Q: The target is a bacterial ATPase, possibly just one domain of it.

Target sequence: MSHVIALMEKEAGLGYRLAGVDVRETPTPGEMGRQAMSLSRDPGVRLVILDEEIFRGLPEALQRTLEESRSPLYVPVPSLPLRKGAPRPEEYVARLIRRAVGYQIRIRR

Starting nanobody, numbered sequentially along the chain: EVQLVESGGGLVQAGESLRLSCAASGSKTFIPEMGWYRQPPGKQREGVAAIFFDGTTDYAESVKGRFAISKANAKNTVYLQMNSLRPEDTAVYYCKVWELHADYWGQGTQVTVSS

Every structure and every effect on binding here is computed, not measured.

The first round is F52→V in the binder's CDR2, where phenylalanine lies against target R34. How does it compare with the starting design, our initial parent?

A: It is predicted to underperform the parent by far, and no reliable bound arrangement emerges. A broad ring can cover the flat end of an arginine, and valine is probably too short to do so.

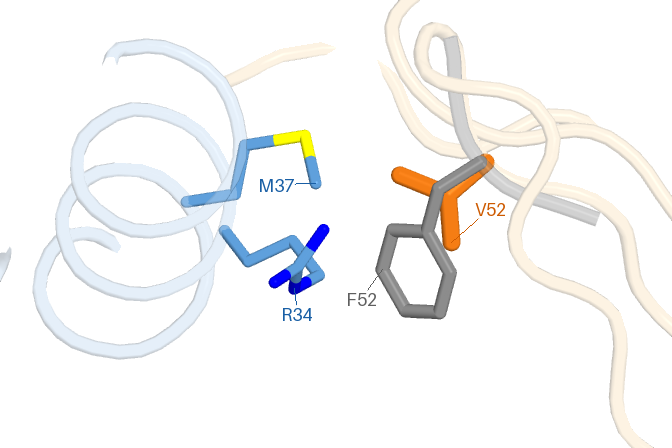
F52→V beside target R34 and M37, with the old side chain gray, the new one orange and target residues blue. In every panel, a dashed line is a polar contact in that particular model; the discussion ignores those that don't recur across predictions.

Q: In CDR3, L100 nestles against target M37, S40, T65 and L66, while D103 forms a salt bridge with target R41. Would L100→F with D103→E outcompete the parent?

A: No, it is predicted to lose. F100 also reaches target L62 and Y74, but the backbone hydrogen bonds from this position to S40 and R41 disappear. So do the salt bridge and binder H101's hydrogen bond to target S69. The extra bulk may displace the loop, though either substitution could be responsible.

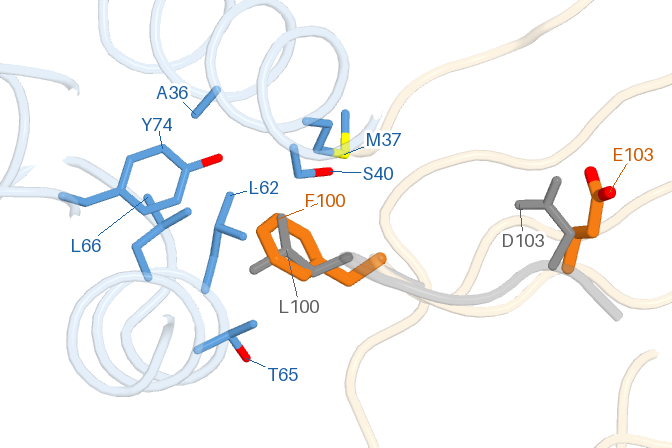
L100→F and D103→E, with target M37, S40, L62, T65, L66 and Y74.

Q: T56 in CDR2 touches target R34 and hydrogen-bonds to it. Does T56→V improve, impair or maintain binding?

A: It likely improves predicted binding, and this becomes the parent. Valine gives up the hydrogen bond but stays against R34. It has nearly threonine's shape, so a nonpolar contact with the arginine's carbon chain may be worth more here than a hydroxyl.

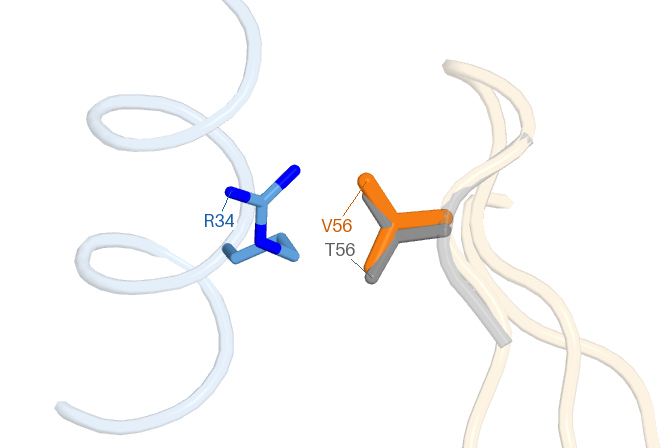
T56→V beside target R34.

Q: P32 in CDR1 touches target M37, and F52 rests on target R34. How do P32→N and F52→Y fare together?

A: They are predicted to fall far short of the parent. Both keep their partners, and binder L100 gains a backbone hydrogen bond to target R41, but binder F53 loses target L58 and L100 loses target L66. Added polarity may unsettle the hydrophobic packing, though the two effects cannot be separated.

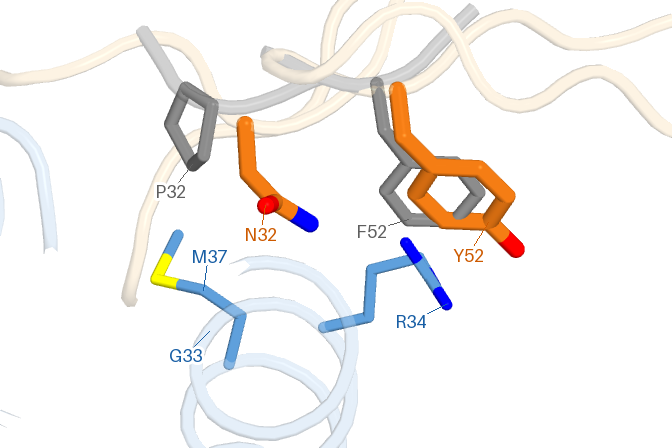
P32→N and F52→Y, with target G33, R34 and M37.

Q: In CDR2, D54 touches target G30 and forms a salt bridge with target R34, which V56 also contacts. Would D54→E with V56→Y beat the parent?

A: No, the prediction is that it loses. Both positions keep their contacts, and binder L100 gains target Y74 and a backbone hydrogen bond to target R41. However, binder F53 leaves G30 and binder W98 leaves R41. Two larger side chains around R34 may shift how the nanobody sits.

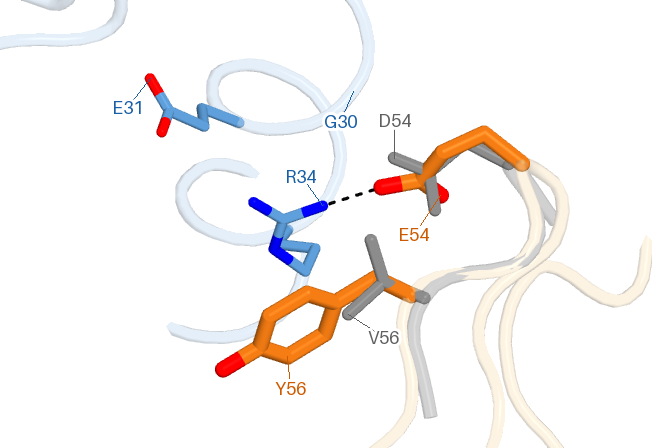
D54→E and V56→Y, with target G30, E31 and R34.

Q: F30 in CDR1 covers target P59, A61 and L62, and F53 in CDR2 covers target G30, G33, L58, P59 and L62. What do F30→L and F53→Q do to binding?

A: They likely impair it severely, with no convincing complex predicted. Glycines leave exposed flat stretches of helix, and the neighbouring proline and leucines are nonpolar, a surface well suited to rings. Removing both rings probably strips away that packing, although their separate shares are unknown.

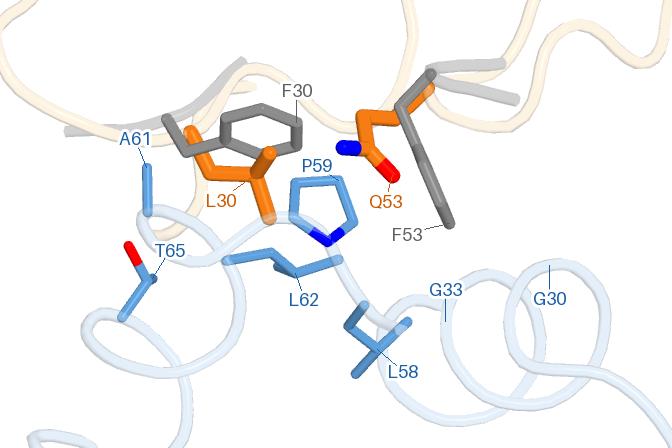
F53→Q and F30→L laid onto the parent's pose, with target G30, G33, L58, P59, A61, L62 and T65.

Q: W98 in CDR3 leans on target R41. How does W98→Q measure up?

A: It is predicted to outperform the parent and is carried forward. Glutamine still touches R41, so the contacts do not explain the gain. A slimmer, flexible side chain may simply fit this spot more easily.

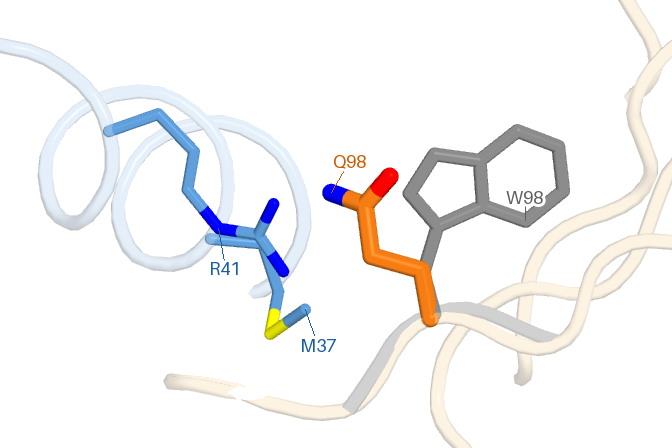
W98→Q beside target M37 and R41.

Q: Binder F52 sits on target R34, and binder Q98 on target R41. Would F52→Y with Q98→W outcompete the parent?

A: No, it is expected to lose. Y52 stays on R34, W98 spreads over target M37, S40 and R41, and binder H101 now rests against target S69. These added contacts bring no benefit. Restoring tryptophan undoes the previous gain, so the tyrosine need not be the cause.

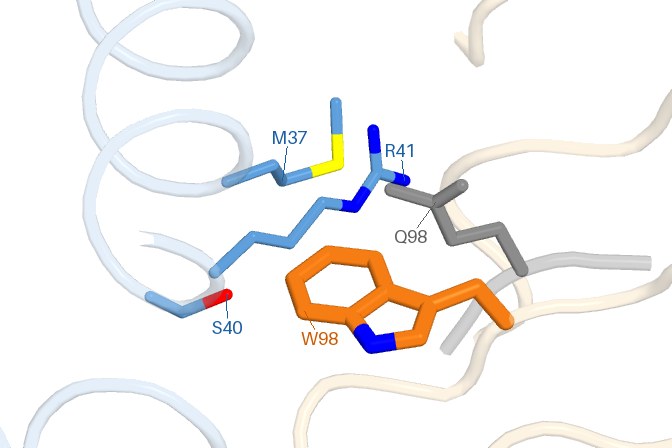
Q98→W, with target M37, S40 and R41.

Q: Binder D103 pairs with target R41 through a salt bridge. Does D103→K improve, impair or maintain binding?

A: It likely impairs predicted binding. Lysine finds no lasting partner on the target, and it puts a positive charge near a positive arginine. Glutamate also failed to hold the bridge in the earlier double substitution, which suggests that aspartate's length matters along with its charge.

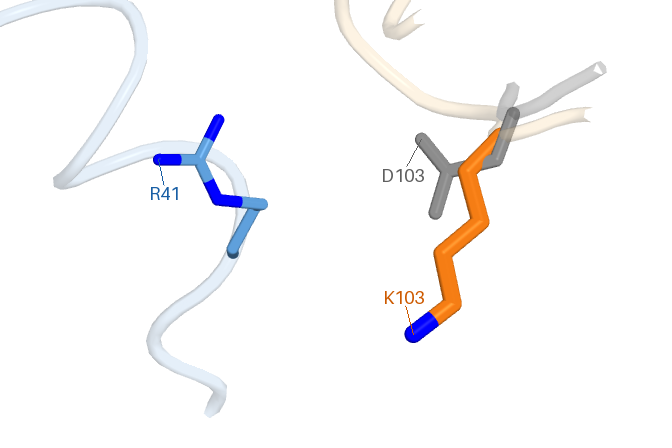
D103→K beside target R41.

Q: Back in CDR2, where F52 lies against target R34, how does F52→D compare with the parent?

A: It is predicted to do far worse, with no dependable binding position. Aspartate could in principle pair with arginine, but binder D54 already does that. Position 52 seems to need a broad packing surface more than a charge.

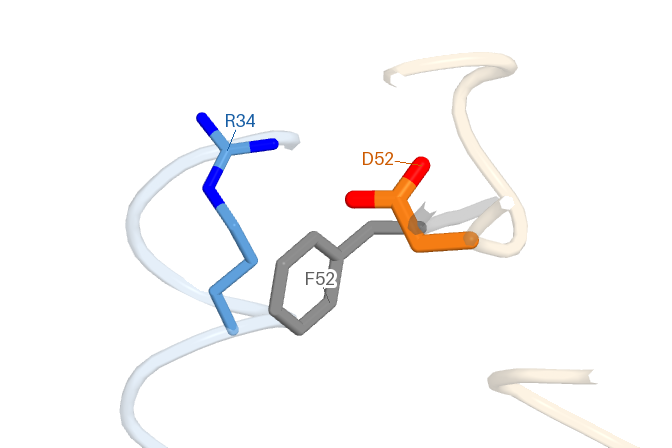
F52→D beside target R34.

Q: Would F52→P, replacing that same ring on target R34, outcompete the parent?

A: No, it is predicted to lose heavily, again without a credible complex. Proline's small ring probably cannot cover the arginine, and its constrained backbone may also distort CDR2.

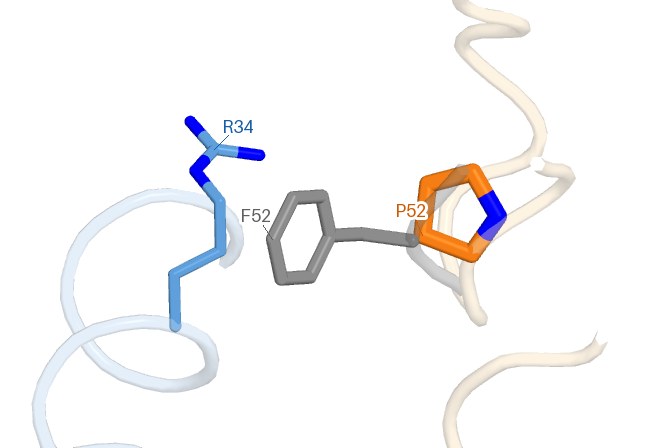
F52→P beside target R34.

Q: Binder L100 now contacts target M37, S40, T65, L66 and Y74, with backbone hydrogen bonds to S40 and R41. What does L100→H do to binding?

A: It likely impairs predicted binding a great deal. Histidine retains only M37, T65 and the backbone bond to S40, and binder H101 loses its hydrogen bond to target S69. A flat, polar ring seems a poor fit for this largely nonpolar pocket.

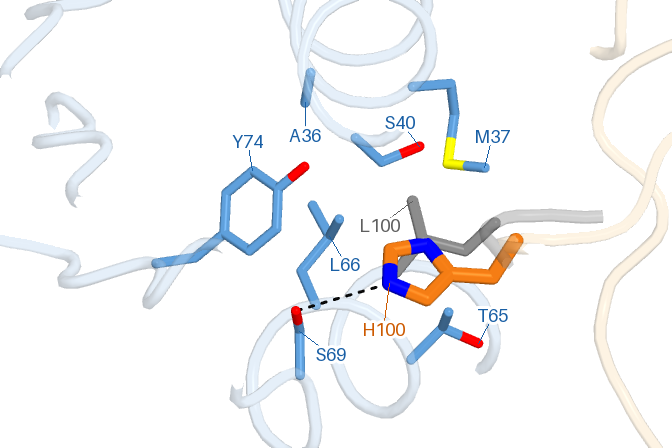
L100→H, with target M37, S40, T65, L66, S69 and Y74.

Q: Binder F52 and V56 both press against target R34. How do F52→S and V56→S fare together?

A: They are predicted to underperform the parent by a wide margin, and the nanobody finds no trustworthy placement. Two small polar side chains probably leave R34 uncovered. Losing the ring at 52 has been enough for this outcome before, so the round says little about position 56.

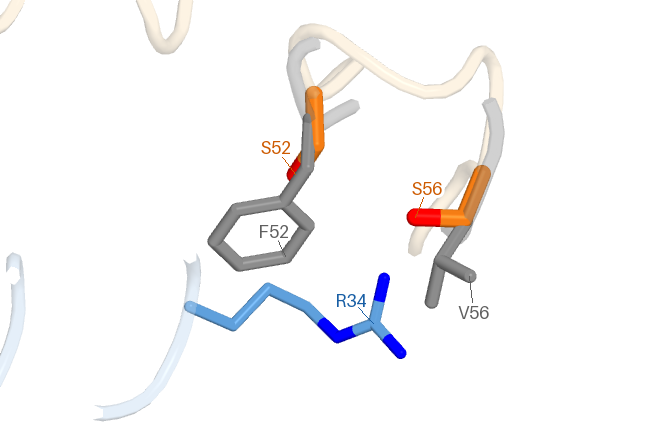
V56→S and F52→S beside target R34.

Q: H101 in CDR3 hydrogen-bonds to target S69. Would H101→Y beat the parent?

A: No, it is expected to lose. Tyrosine keeps the S69 bond, touches target S71 and hydrogen-bonds to its backbone, but binder L100 loses target L66. Reaching farther along this target loop may ease the neighbouring leucine out of its pocket.

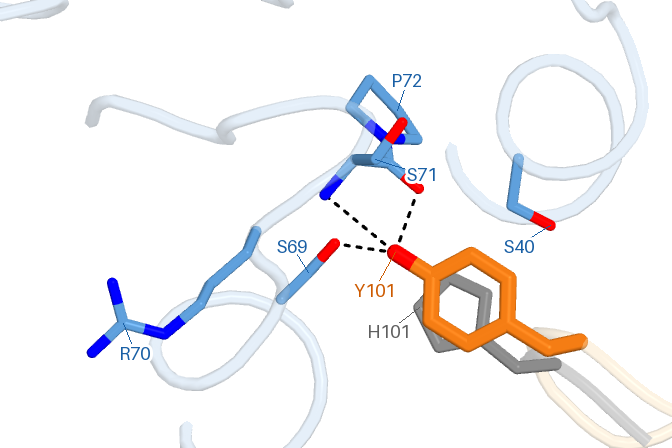
H101→Y, with target S40, S69, R70, S71 and P72.

Q: Binder Q98 touches target R41. Does Q98→M improve, impair or maintain binding?

A: It likely maintains predicted binding, and the parent stays. Methionine only grazes target M37 and R41. Its parity with glutamine suggests that being slim and flexible matters more here than any particular bond.

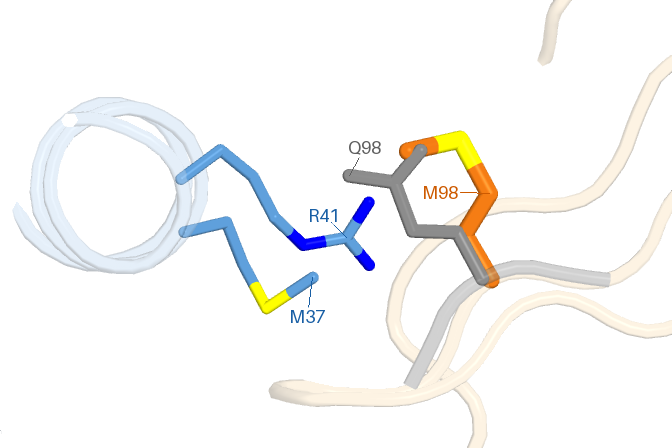
Q98→M beside target M37 and R41.

Q: In CDR3, E99 makes a backbone hydrogen bond to target R41, and L100 fills the pocket of target M37, S40, T65, L66 and Y74. How does E99→Q with L100→V compare?

A: It is predicted to match the parent, which is retained. Q99 keeps its backbone bond, a contact that needs no charged side chain. V100 no longer packs against S40 or Y74, but keeps M37, T65, L66 and both backbone bonds. A smaller aliphatic residue seems acceptable, at least in this pairing.

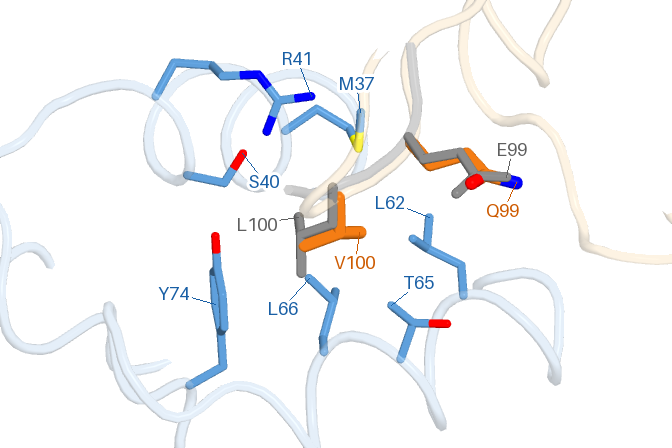
L100→V and E99→Q, with target M37, S40, R41, L62, T65, L66 and Y74.

Q: Binder P32 touches target M37, and binder F52 touches target R34. Would P32→L with F52→W outcompete the parent?

A: Yes, it is predicted to win, and it becomes the parent. L32 reaches target G33, M37 and L62, while W52 spans R34 and M37. Binder Q98 also gains M37, and target T65 picks up a contact from binder T29 and a backbone hydrogen bond from binder F30. The larger hydrophobic side chains probably fill space around M37, but the credit belongs to the pair.

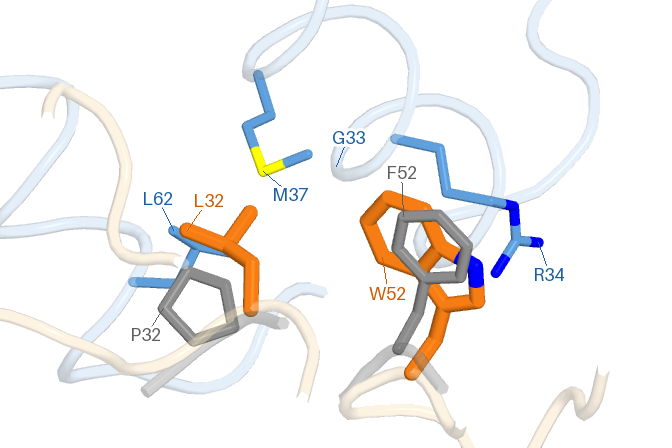
P32→L and F52→W, with target G33, R34, M37 and L62.

Q: A102 in CDR3 only brushes target R41. What does A102→R do to binding?

A: It likely leaves predicted binding about the same, so the parent stays. Arginine makes just as little contact with R41, while binder T29 loses target T65. The side chain may point into solvent, where its size and charge matter little.

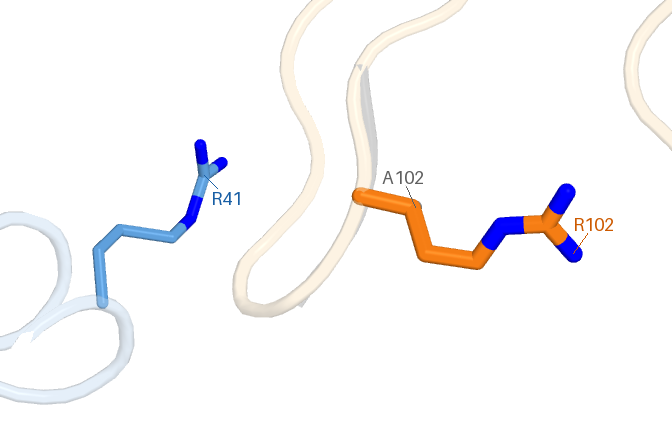
A102→R beside target R41.

Q: Which design comes out best overall?

A: The one carrying P32→L, F52→W, T56→V and W98→Q. It is predicted to bind far better than the start, with a confidently modelled interface.

Final sequence: EVQLVESGGGLVQAGESLRLSCAASGSKTFILEMGWYRQPPGKQREGVAAIWFDGVTDYAESVKGRFAISKANAKNTVYLQMNSLRPEDTAVYYCKVQELHADYWGQGTQVTVSS

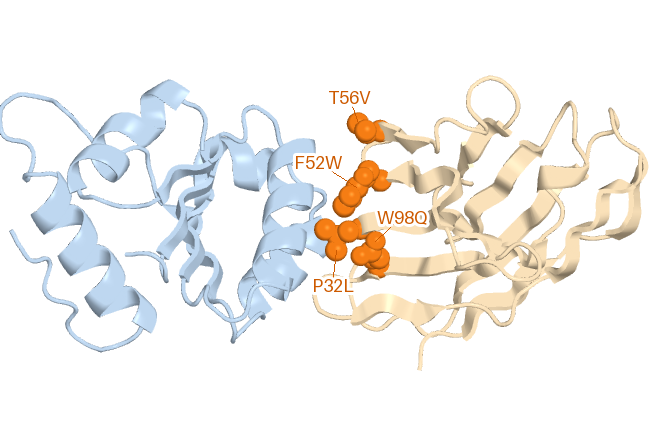
The whole final complex, with the target pale blue, the binder pale orange and the side chains that differ from the start as orange spheres.

Q: What does this target want from a binder?

A: The predictions favor hydrophobic cover over its helices, with acidic partners for its arginines. Around target R34, that means a large aromatic at binder position 52, valine at 56 and aspartate at 54. Tryptophan at 52 does best in combination with leucine at 32, both reaching target M37. The phenylalanines at binder 30 and 53 cover the patch around target P59 and L62.

In CDR3, they favor an aliphatic residue at 100, in the pocket by target M37, T65 and L66, with the backbone of 99 and 100 placed to bond to target S40 and R41. Histidine at 101 suits target S69, aspartate at 103 suits R41, and 98 prefers a slim side chain. Positions 99 and 102 appear more forgiving.

They disfavor small residues at 52, removing both rings at 30 and 53, histidine at 100, tyrosine at 101 and a positive charge at 103. Extra contacts also tend not to help when they cost existing packing or backbone hydrogen bonds.